User: The target is a metallo-beta-lactamase domain-containing protein from Phocaeicola vulgatus.

Target sequence: MHAILNTFKSGVGDCVFMRLIKDDATFSIMIDCGKYTPEINLFIKEKLHKHIDLLIVTHIDDDHINGVCEMLIAMPEITIGKIFYNCYQLLSGEGAF

Starting nanobody, numbered sequentially: QVQLQESGGGTVQPGGSLKLSCSAAPEITSRIRKMGWFRQAPGQEREFVAGITLADGDTYYADSVKGRFTISRDNAMNAVYLQMNSVKAEDTAVYYCAALRTYASHREESNYAYWGQGTQVTVSS

The two are predicted to dock like this:
């Protein structure tokens, strides 16, 4: 098993991807996204094939979530397995969809 | 209801060839990432045969068929094929097409979300 890490920096909330690869299996993870760029869009299309197994949003503020919102608008066909976000900011128990 | 439809099954002599096809219904084509073939002989557990990743065409085979069977795809037709060459009596089985919604392993039956009805392949003299 090996991991590939890709970080897209913008000075305003990074966008981080990780792929865990074992034999014929790939598990893809996205962690936050401050700004959705054409570079990130191309990466998701070419390397992730429009599928993310796990989306992690560490904080519900613009520096961490804005790019995720932009992604969903720009790529409505994307498939996402599970979404985790910081439940501390959601004390009512709202969680993954 | 989401459907996979197999075709091409039948009877073939030992050493012969047969080509199976599987088409995915339009409703699932944007959601499937991998497709594969499983087979089940009478009295046996269903076993992995071959798999293909739809985006890049990477292929995977059970050891028992490697070098004899070839899986391929036609993304324009939303279809995959299993070319069976140099068939043996032990290849006699019901062959099932199946599809994954993720990039999990082809080899694990439990990873597959969609299954076809199966098509019979009989290898006999």
């Amino acid at each position: 098993m090996h991991a590939i890490l890709n970080t897209f920096k913008s000075g305003v909330g990074d966008c981080v991807f990780m792929r865990l690869i074992k034999d014929d299996a790939t598990f893809s993870i996205m962690i936050d996204c401050g700004k959705y760029t054409p570079e990130i869009n191309l990466f998701i299309k070419e390397k992730l094939h429009k599928h993310i197994d796990l989306l992690i949003v560490t904080h519900i503020d613009d520096d961490h979530i804005n790019g995720v919102c932009e992604m969903l608008i720009a790529m409505p066909e994307i498939t996402i397995g599970k979404i985790f976000y910081n439940c501390y900011q959601l004390l009512s128990g709202e969680g993954a969809f | 209801q989401v459907q996979l439809q197999e075709s091409g099954g039948g009877t073939v002599q030992p050493g012969g060839s047969l080509k199976l096809s599987c088409s995915a219904a339009p409703e699932i084509t944007s959601r499937i990432r991998k497709m594969g073939w499983f087979r089940q002989a009478p009295g046996q557990e269903r076993e992995f045969v071959a798999g293909i990743t739809l985006a890049d065409g990477d292929t995977y085979y059970a050891d028992s068929v490697k070098g004899r069977f070839t899986i391929s795809r036609d993304n324009a037709m939303n279809a995959v094929y299993l070319q069976m060459n140099s068939v043996k009596a032990e290849d006699t089985a019901v062959y099932y097409c199946a599809a994954l919604r993720t990039y999990a392993s082809h080899r694990e039956e439990s990873n597959y979300a969609y299954w076809g009805q199966g098509t019979q392949v009989t290898v006999s003299s």

Expert: The structures and binding effects that follow, however plausible, are computed rather than measured.

User: True or false: A55G/A104L would boost the nanobody's affinity for the target.

Expert: False; predicted affinity falls sharply. Binder Ala55 in CDR2 rests against target His49, while Ala104 in CDR3 grazes target Asp24, Ala25 and Thr26. The variant has no reliable placement, so neither mutation can be singled out. The starting design remains the parent.

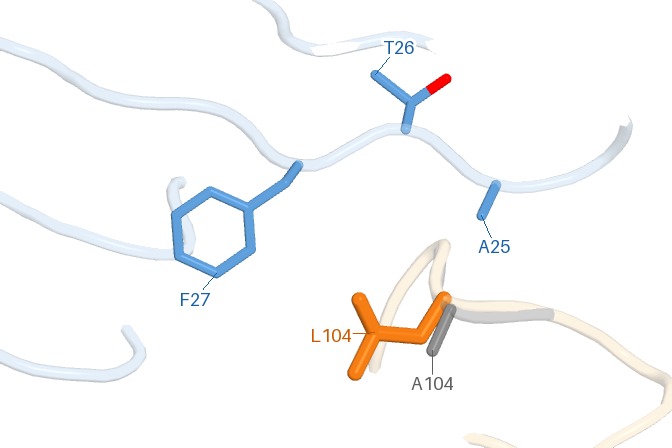
A104L near target Ala25, Thr26 and Phe27, with the old side chain gray, the new one orange and the target blue. Each close-up shows one of several predicted models, with close polar atoms joined by dashes; the discussion ignores those that don't recur across predictions.

User: Might A55Y/Y103R/A104S be expected to bind more poorly?

Expert: Yes, much poorer binding is expected, with no dependable pose. Binder Tyr103 in CDR3 pairs its backbone with target Thr26 and lies against Thr26, His49 and His51. Flexible, charged arginine may replace that ring badly, though the other mutations could contribute.

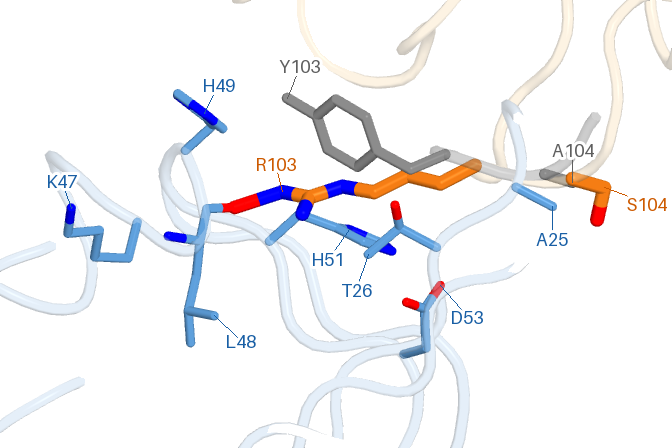
Y103R and A104S near target Thr26, His49, His51 and Asp53.

User: Assess whether R33Y/A55D damages binding.

Expert: It does; predicted binding suffers badly. Binder Arg33 in CDR1 hydrogen-bonds to target Thr79 and the Lys50 backbone. Tyrosine may not reproduce those bonds, and aspartate puts a charge beside target His49, but no credible complex emerges to show which matters.

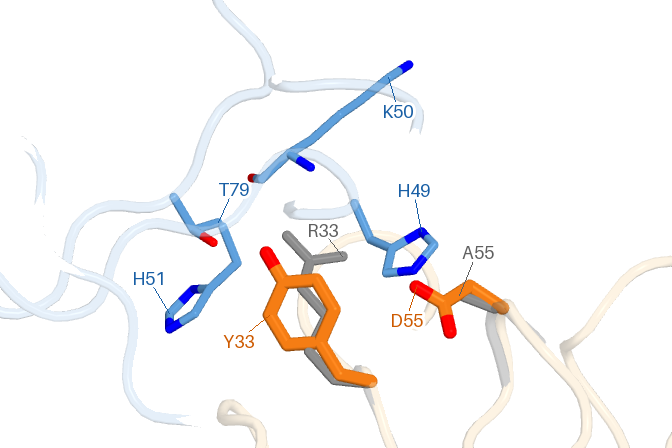
R33Y and A55D laid onto the parent's pose, near target His49, Lys50, His51 and Thr79.

User: What's the effect of R101K/S105D?

Expert: Negative, strongly so in the prediction, with the placement uncertain. In CDR3, Arg101 only brushes target His51, while Ser105 hydrogen-bonds to target Asp24. An aspartate there could repel Asp24.

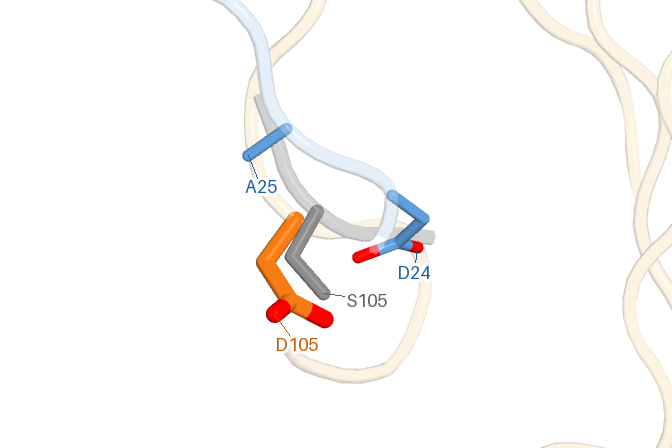
S105D laid onto the parent's pose, near target Asp24 and Ala25.

User: True or false: Y103H/R107I would raise affinity.

Expert: False; computed affinity drops steeply, and no pose is trustworthy. Histidine offers a smaller, more polar ring than binder Tyr103 and may cover the target histidines less well. Isoleucine also removes a CDR3 positive charge that skims target Asp24.

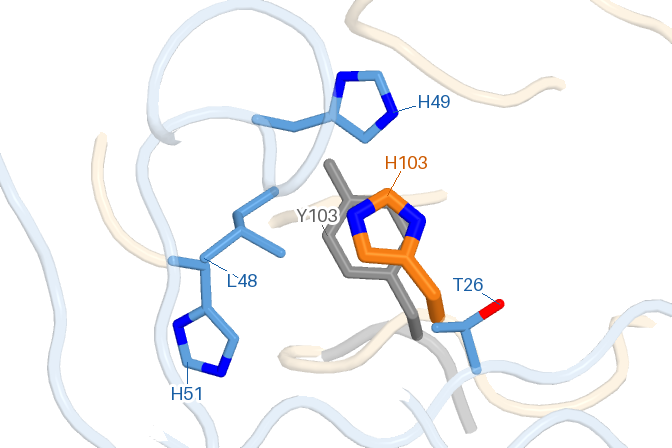
Y103H near target Thr26, Leu48, His49 and His51.

User: Might R101W/H106P bind more poorly?

Expert: Yes, far poorer binding is expected, without a settled pose. Binder His106 in CDR3 hydrogen-bonds to target Asp24 through both backbone and side chain. Proline lacks a backbone NH and could distort the loop, though bulky tryptophan at 101 may also interfere.

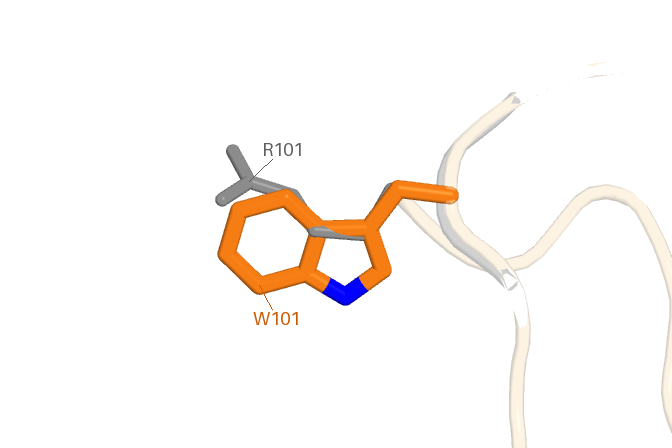
R101W laid onto the parent's pose, with no target residue close enough to draw.

User: Assess whether R33T/A104T harms binding.

Expert: It does; modelled binding is much weaker and the docking unreliable. Threonine is probably too short to make binder Arg33's bonds to target Lys50 and Thr79. At 104, its branching might disturb the loop.

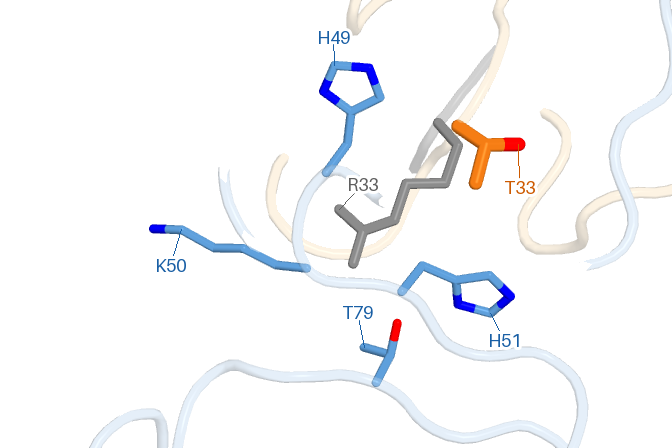
R33T laid onto the parent's pose, near target Lys50, His51 and Thr79.

User: What does Y60F/Y103V do to binding?

Expert: Negative, by a wide predicted margin, with no convincing pose. Binder Tyr60 in CDR2 leans on target Asp24, and phenylalanine removes only its hydroxyl. Valine removes Tyr103's whole ring, making it the likelier cause.

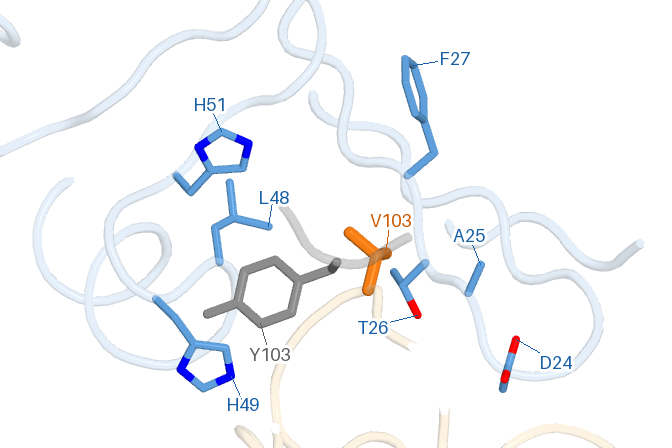
Y103V near target Thr26, Phe27, His49 and His51.

User: True or false: R101L/S105F would strengthen binding.

Expert: False; predicted affinity goes far down, and the complex is unresolved. Phenylalanine cannot make binder Ser105's side-chain bond to target Asp24 and may crowd that loop. Leucine also removes the charge at 101.

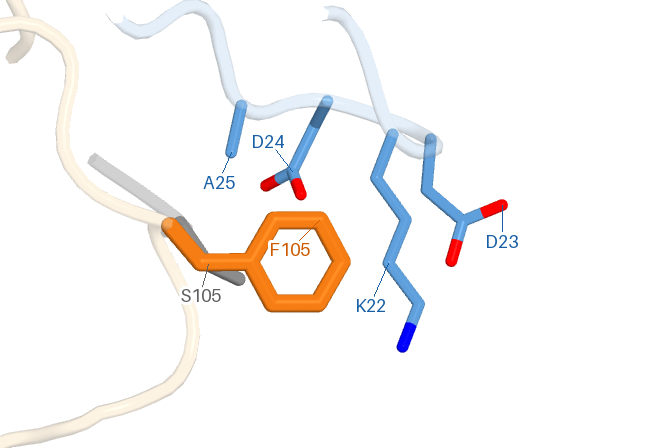
S105F laid onto the parent's pose, near target Asp23, Asp24 and Ala25.

User: Might Y103N/A104L weaken binding?

Expert: Yes, a large loss is expected, with no firm placement. Asparagine can hydrogen-bond but lacks the broad face that binder Tyr103 presents to target His49 and His51. Leucine's share is unknown.

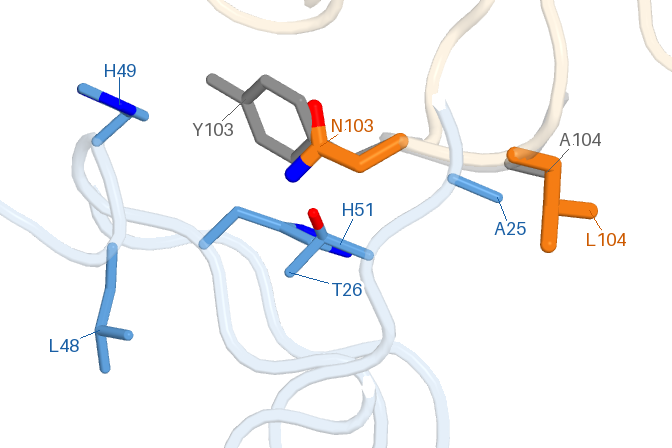
Y103N and A104L near target Ala25, Thr26, His49 and His51.

User: Assess whether R33V/R101A/Y103S damages binding.

Expert: It does, severely, in the prediction, and no believable pose remains. All three side chains shrink, which probably sacrifices binder Arg33's hydrogen bonds and Tyr103's ring contacts together. The parent is still the starting design.

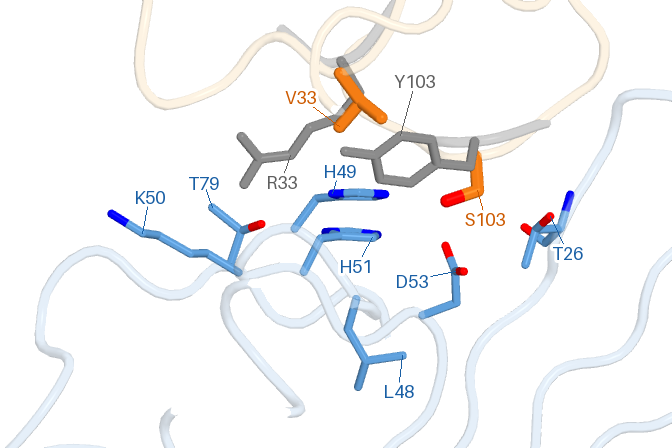
Y103S and R33V near target Thr26, His49, His51 and Thr79.

User: What's the effect of Y60R/H106F?

Expert: Positive; predicted binding improves. Binder Arg60 sits against target Asp24 as tyrosine did, now with a complementary charge. Phe106 keeps the backbone bond to Asp24 and trades histidine's side-chain bond for close packing. Either could explain the gain, and both enter the new parent.

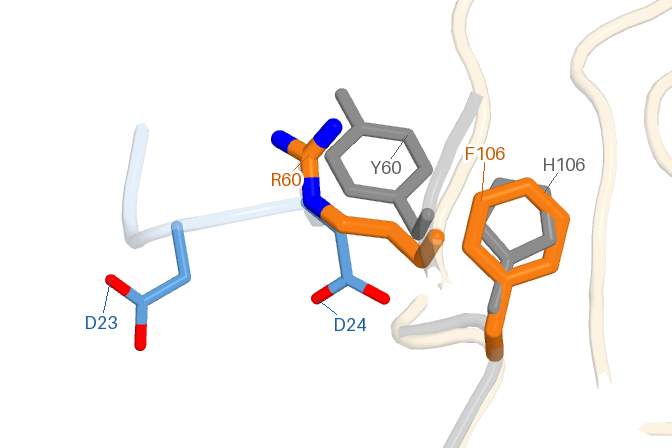
H106F and Y60R near target Asp23 and Asp24.

User: True or false: R33H/T102N/A104W would boost affinity.

Expert: True, computed affinity goes up. Binder His33 gives up arginine's bond to target Lys50, keeps one to Thr79 and settles against His51. Asn102 in CDR3 also meets His51, which threonine only grazed. Trp104 reaches target Phe27 and Asp53 and hydrogen-bonds to the latter, far beyond alanine's light contact. Binder Tyr103 gains a bond to the target His49 backbone. The broader interface probably explains the gain, and all three mutations carry forward.

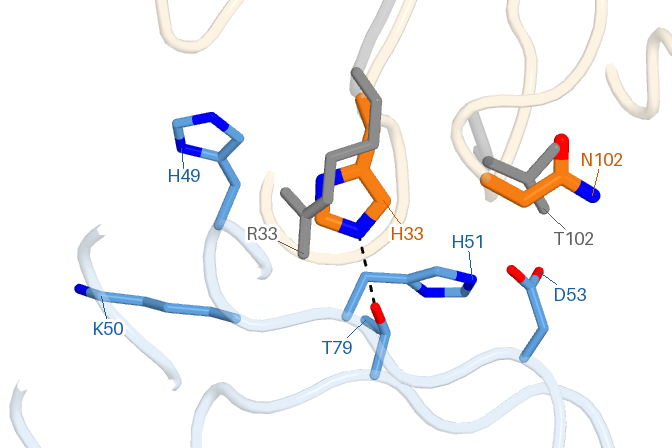
R33H and T102N near target Lys50, His51, Asp53 and Thr79.

User: Might S30G/L100M be expected to bind more poorly?

Expert: No; it should bind better, by the prediction. Position 30 in CDR1 skims target Glu77 and Thr79 before and after, and position 100 in CDR3 has no lasting target contact either way. Binder Ser105 even loses its bond to target Asp24. The contacts don't explain the gain, but this becomes the parent.

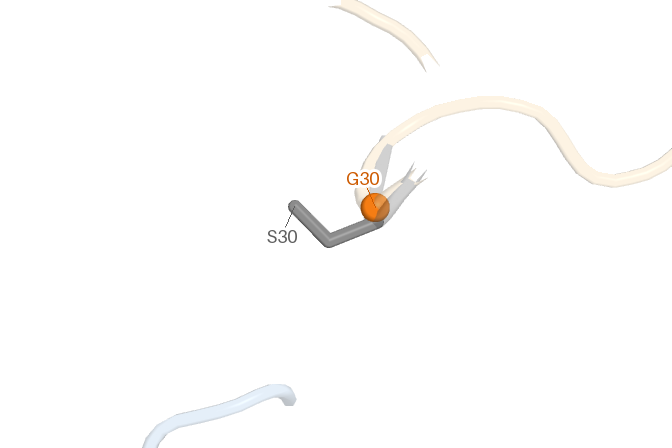
S30G, with no target residue close enough to draw.

User: Assess whether R101N/Y103F damages binding.

Expert: It does; predicted binding suffers. Binder Phe103 keeps the backbone pairing with target Thr26 and the contacts with His49 and His51, but loses the bond to the His49 backbone. That points to tyrosine's hydroxyl, although Asn101, still only brushing His51, may contribute. The parent stays.

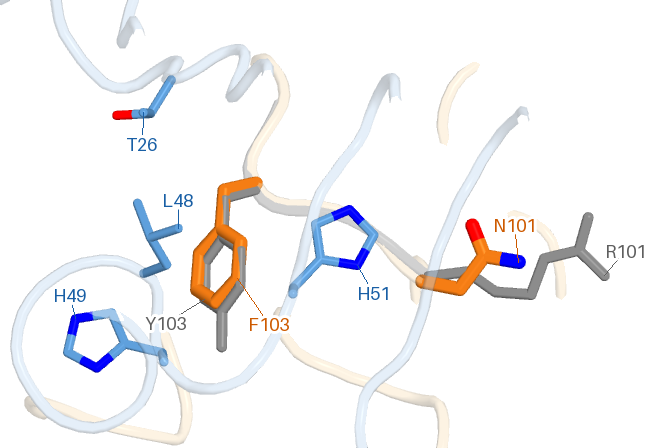
Y103F and R101N near target Thr26, His49 and His51.

User: What's the effect of A55Y/R101K/S105R?

Expert: Negative, and heavily so in the prediction, with no reliable pose. Binder Ala55 touches target His49, and Ser105 lies just beside target Asp24 and Ala25. Much larger side chains may not fit either spot, and lysine's role is unclear.

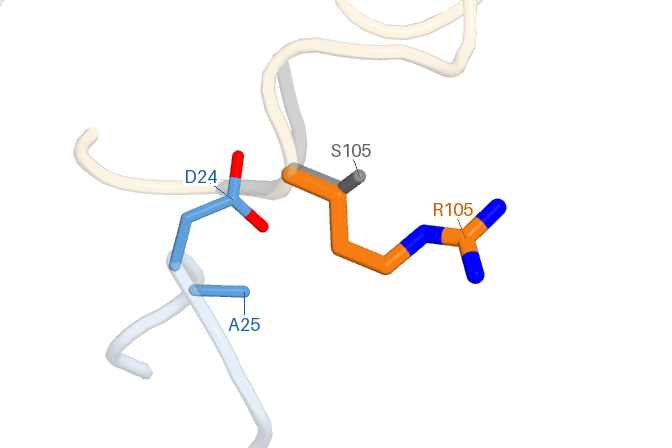
S105R laid onto the parent's pose, near target Asp24 and Ala25.

User: True or false: D56T/R101H would raise affinity.

Expert: False; predicted affinity stays about level. Binder Thr56 in CDR2 presses on target His49, which aspartate hardly reached. His101 makes a backbone hydrogen bond to target His51, and binder Arg60 forms a salt bridge with target Asp24. These added contacts bring no clear benefit, so the parent is kept.

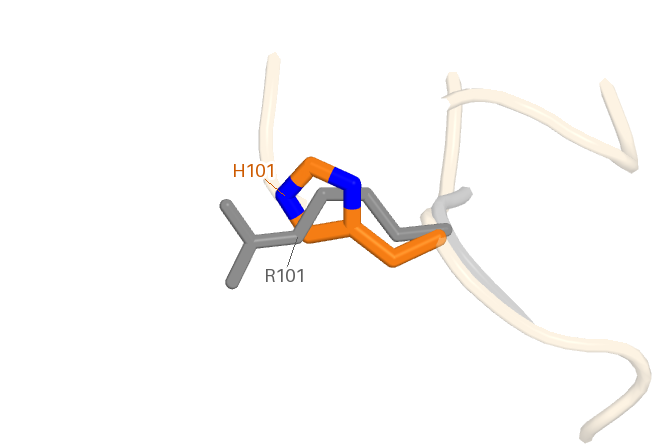
R101H, with no target residue close enough to draw.

User: Might G30Y/N102H/Y103L bind more poorly?

Expert: Yes, poorer binding is expected. Binder Tyr30 remains peripheral, and His102 meets target His51 as asparagine did. Leu103 still pairs with target Thr26 and touches His49, but loses the His49 backbone bond and the His51 contact, a plausible cause. Binder Asp56 closes on target His49 and Ser105 regains its bond to target Asp24, without making up the difference. The parent stands.

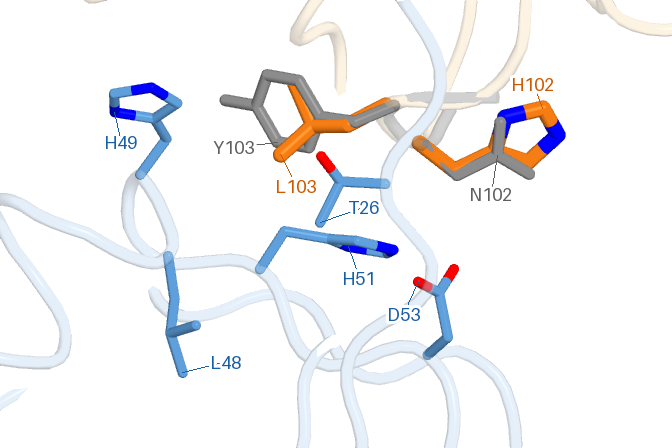
Y103L and N102H near target Thr26, His49, His51 and Asp53.

User: Which design is best overall?

Expert: The one carrying S30G/R33H/Y60R/L100M/T102N/A104W/H106F, which is predicted to bind far better than the start, with a confidently modelled interface.

Final sequence: QVQLQESGGGTVQPGGSLKLSCSAAPEITGRIHKMGWFRQAPGQEREFVAGITLADGDTRYADSVKGRFTISRDNAMNAVYLQMNSVKAEDTAVYYCAAMRNYWSFREESNYAYWGQGTQVTVSS

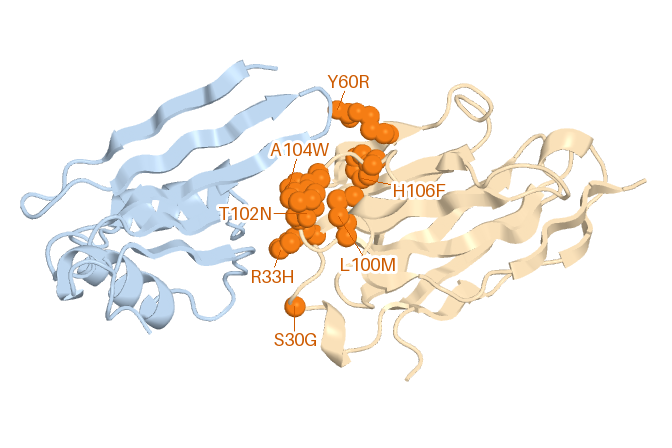
The final complex, with the target pale blue, the binder pale orange and side chains that differ from the start as orange spheres.

User: What does this target want from a binder?

Expert: The predictions favor a CDR3 centered on Tyr103, with its backbone paired to target Thr26, its ring against His49 and His51, and its hydroxyl probably bonding to the His49 backbone. Beside it, they favor a large aromatic hydrogen-bond donor, Trp104, reaching target Phe27 and Asp53. Polar binder residues His33 and Asn102 meet target His51, with His33 also bonding to Thr79.

Target Asp24 is the other anchor. Binder Lys34 bonds to its backbone, positively charged Arg60 lies against it, and aromatic Phe106 adds packing and a backbone bond.

The predictions argue for keeping binder Ala55 and Ser105 small and uncharged, avoiding proline at 106 and leaving Tyr103 in place, since every variant replacing it fares worse. Because the mutations always come in groups, these single-position preferences remain inferences.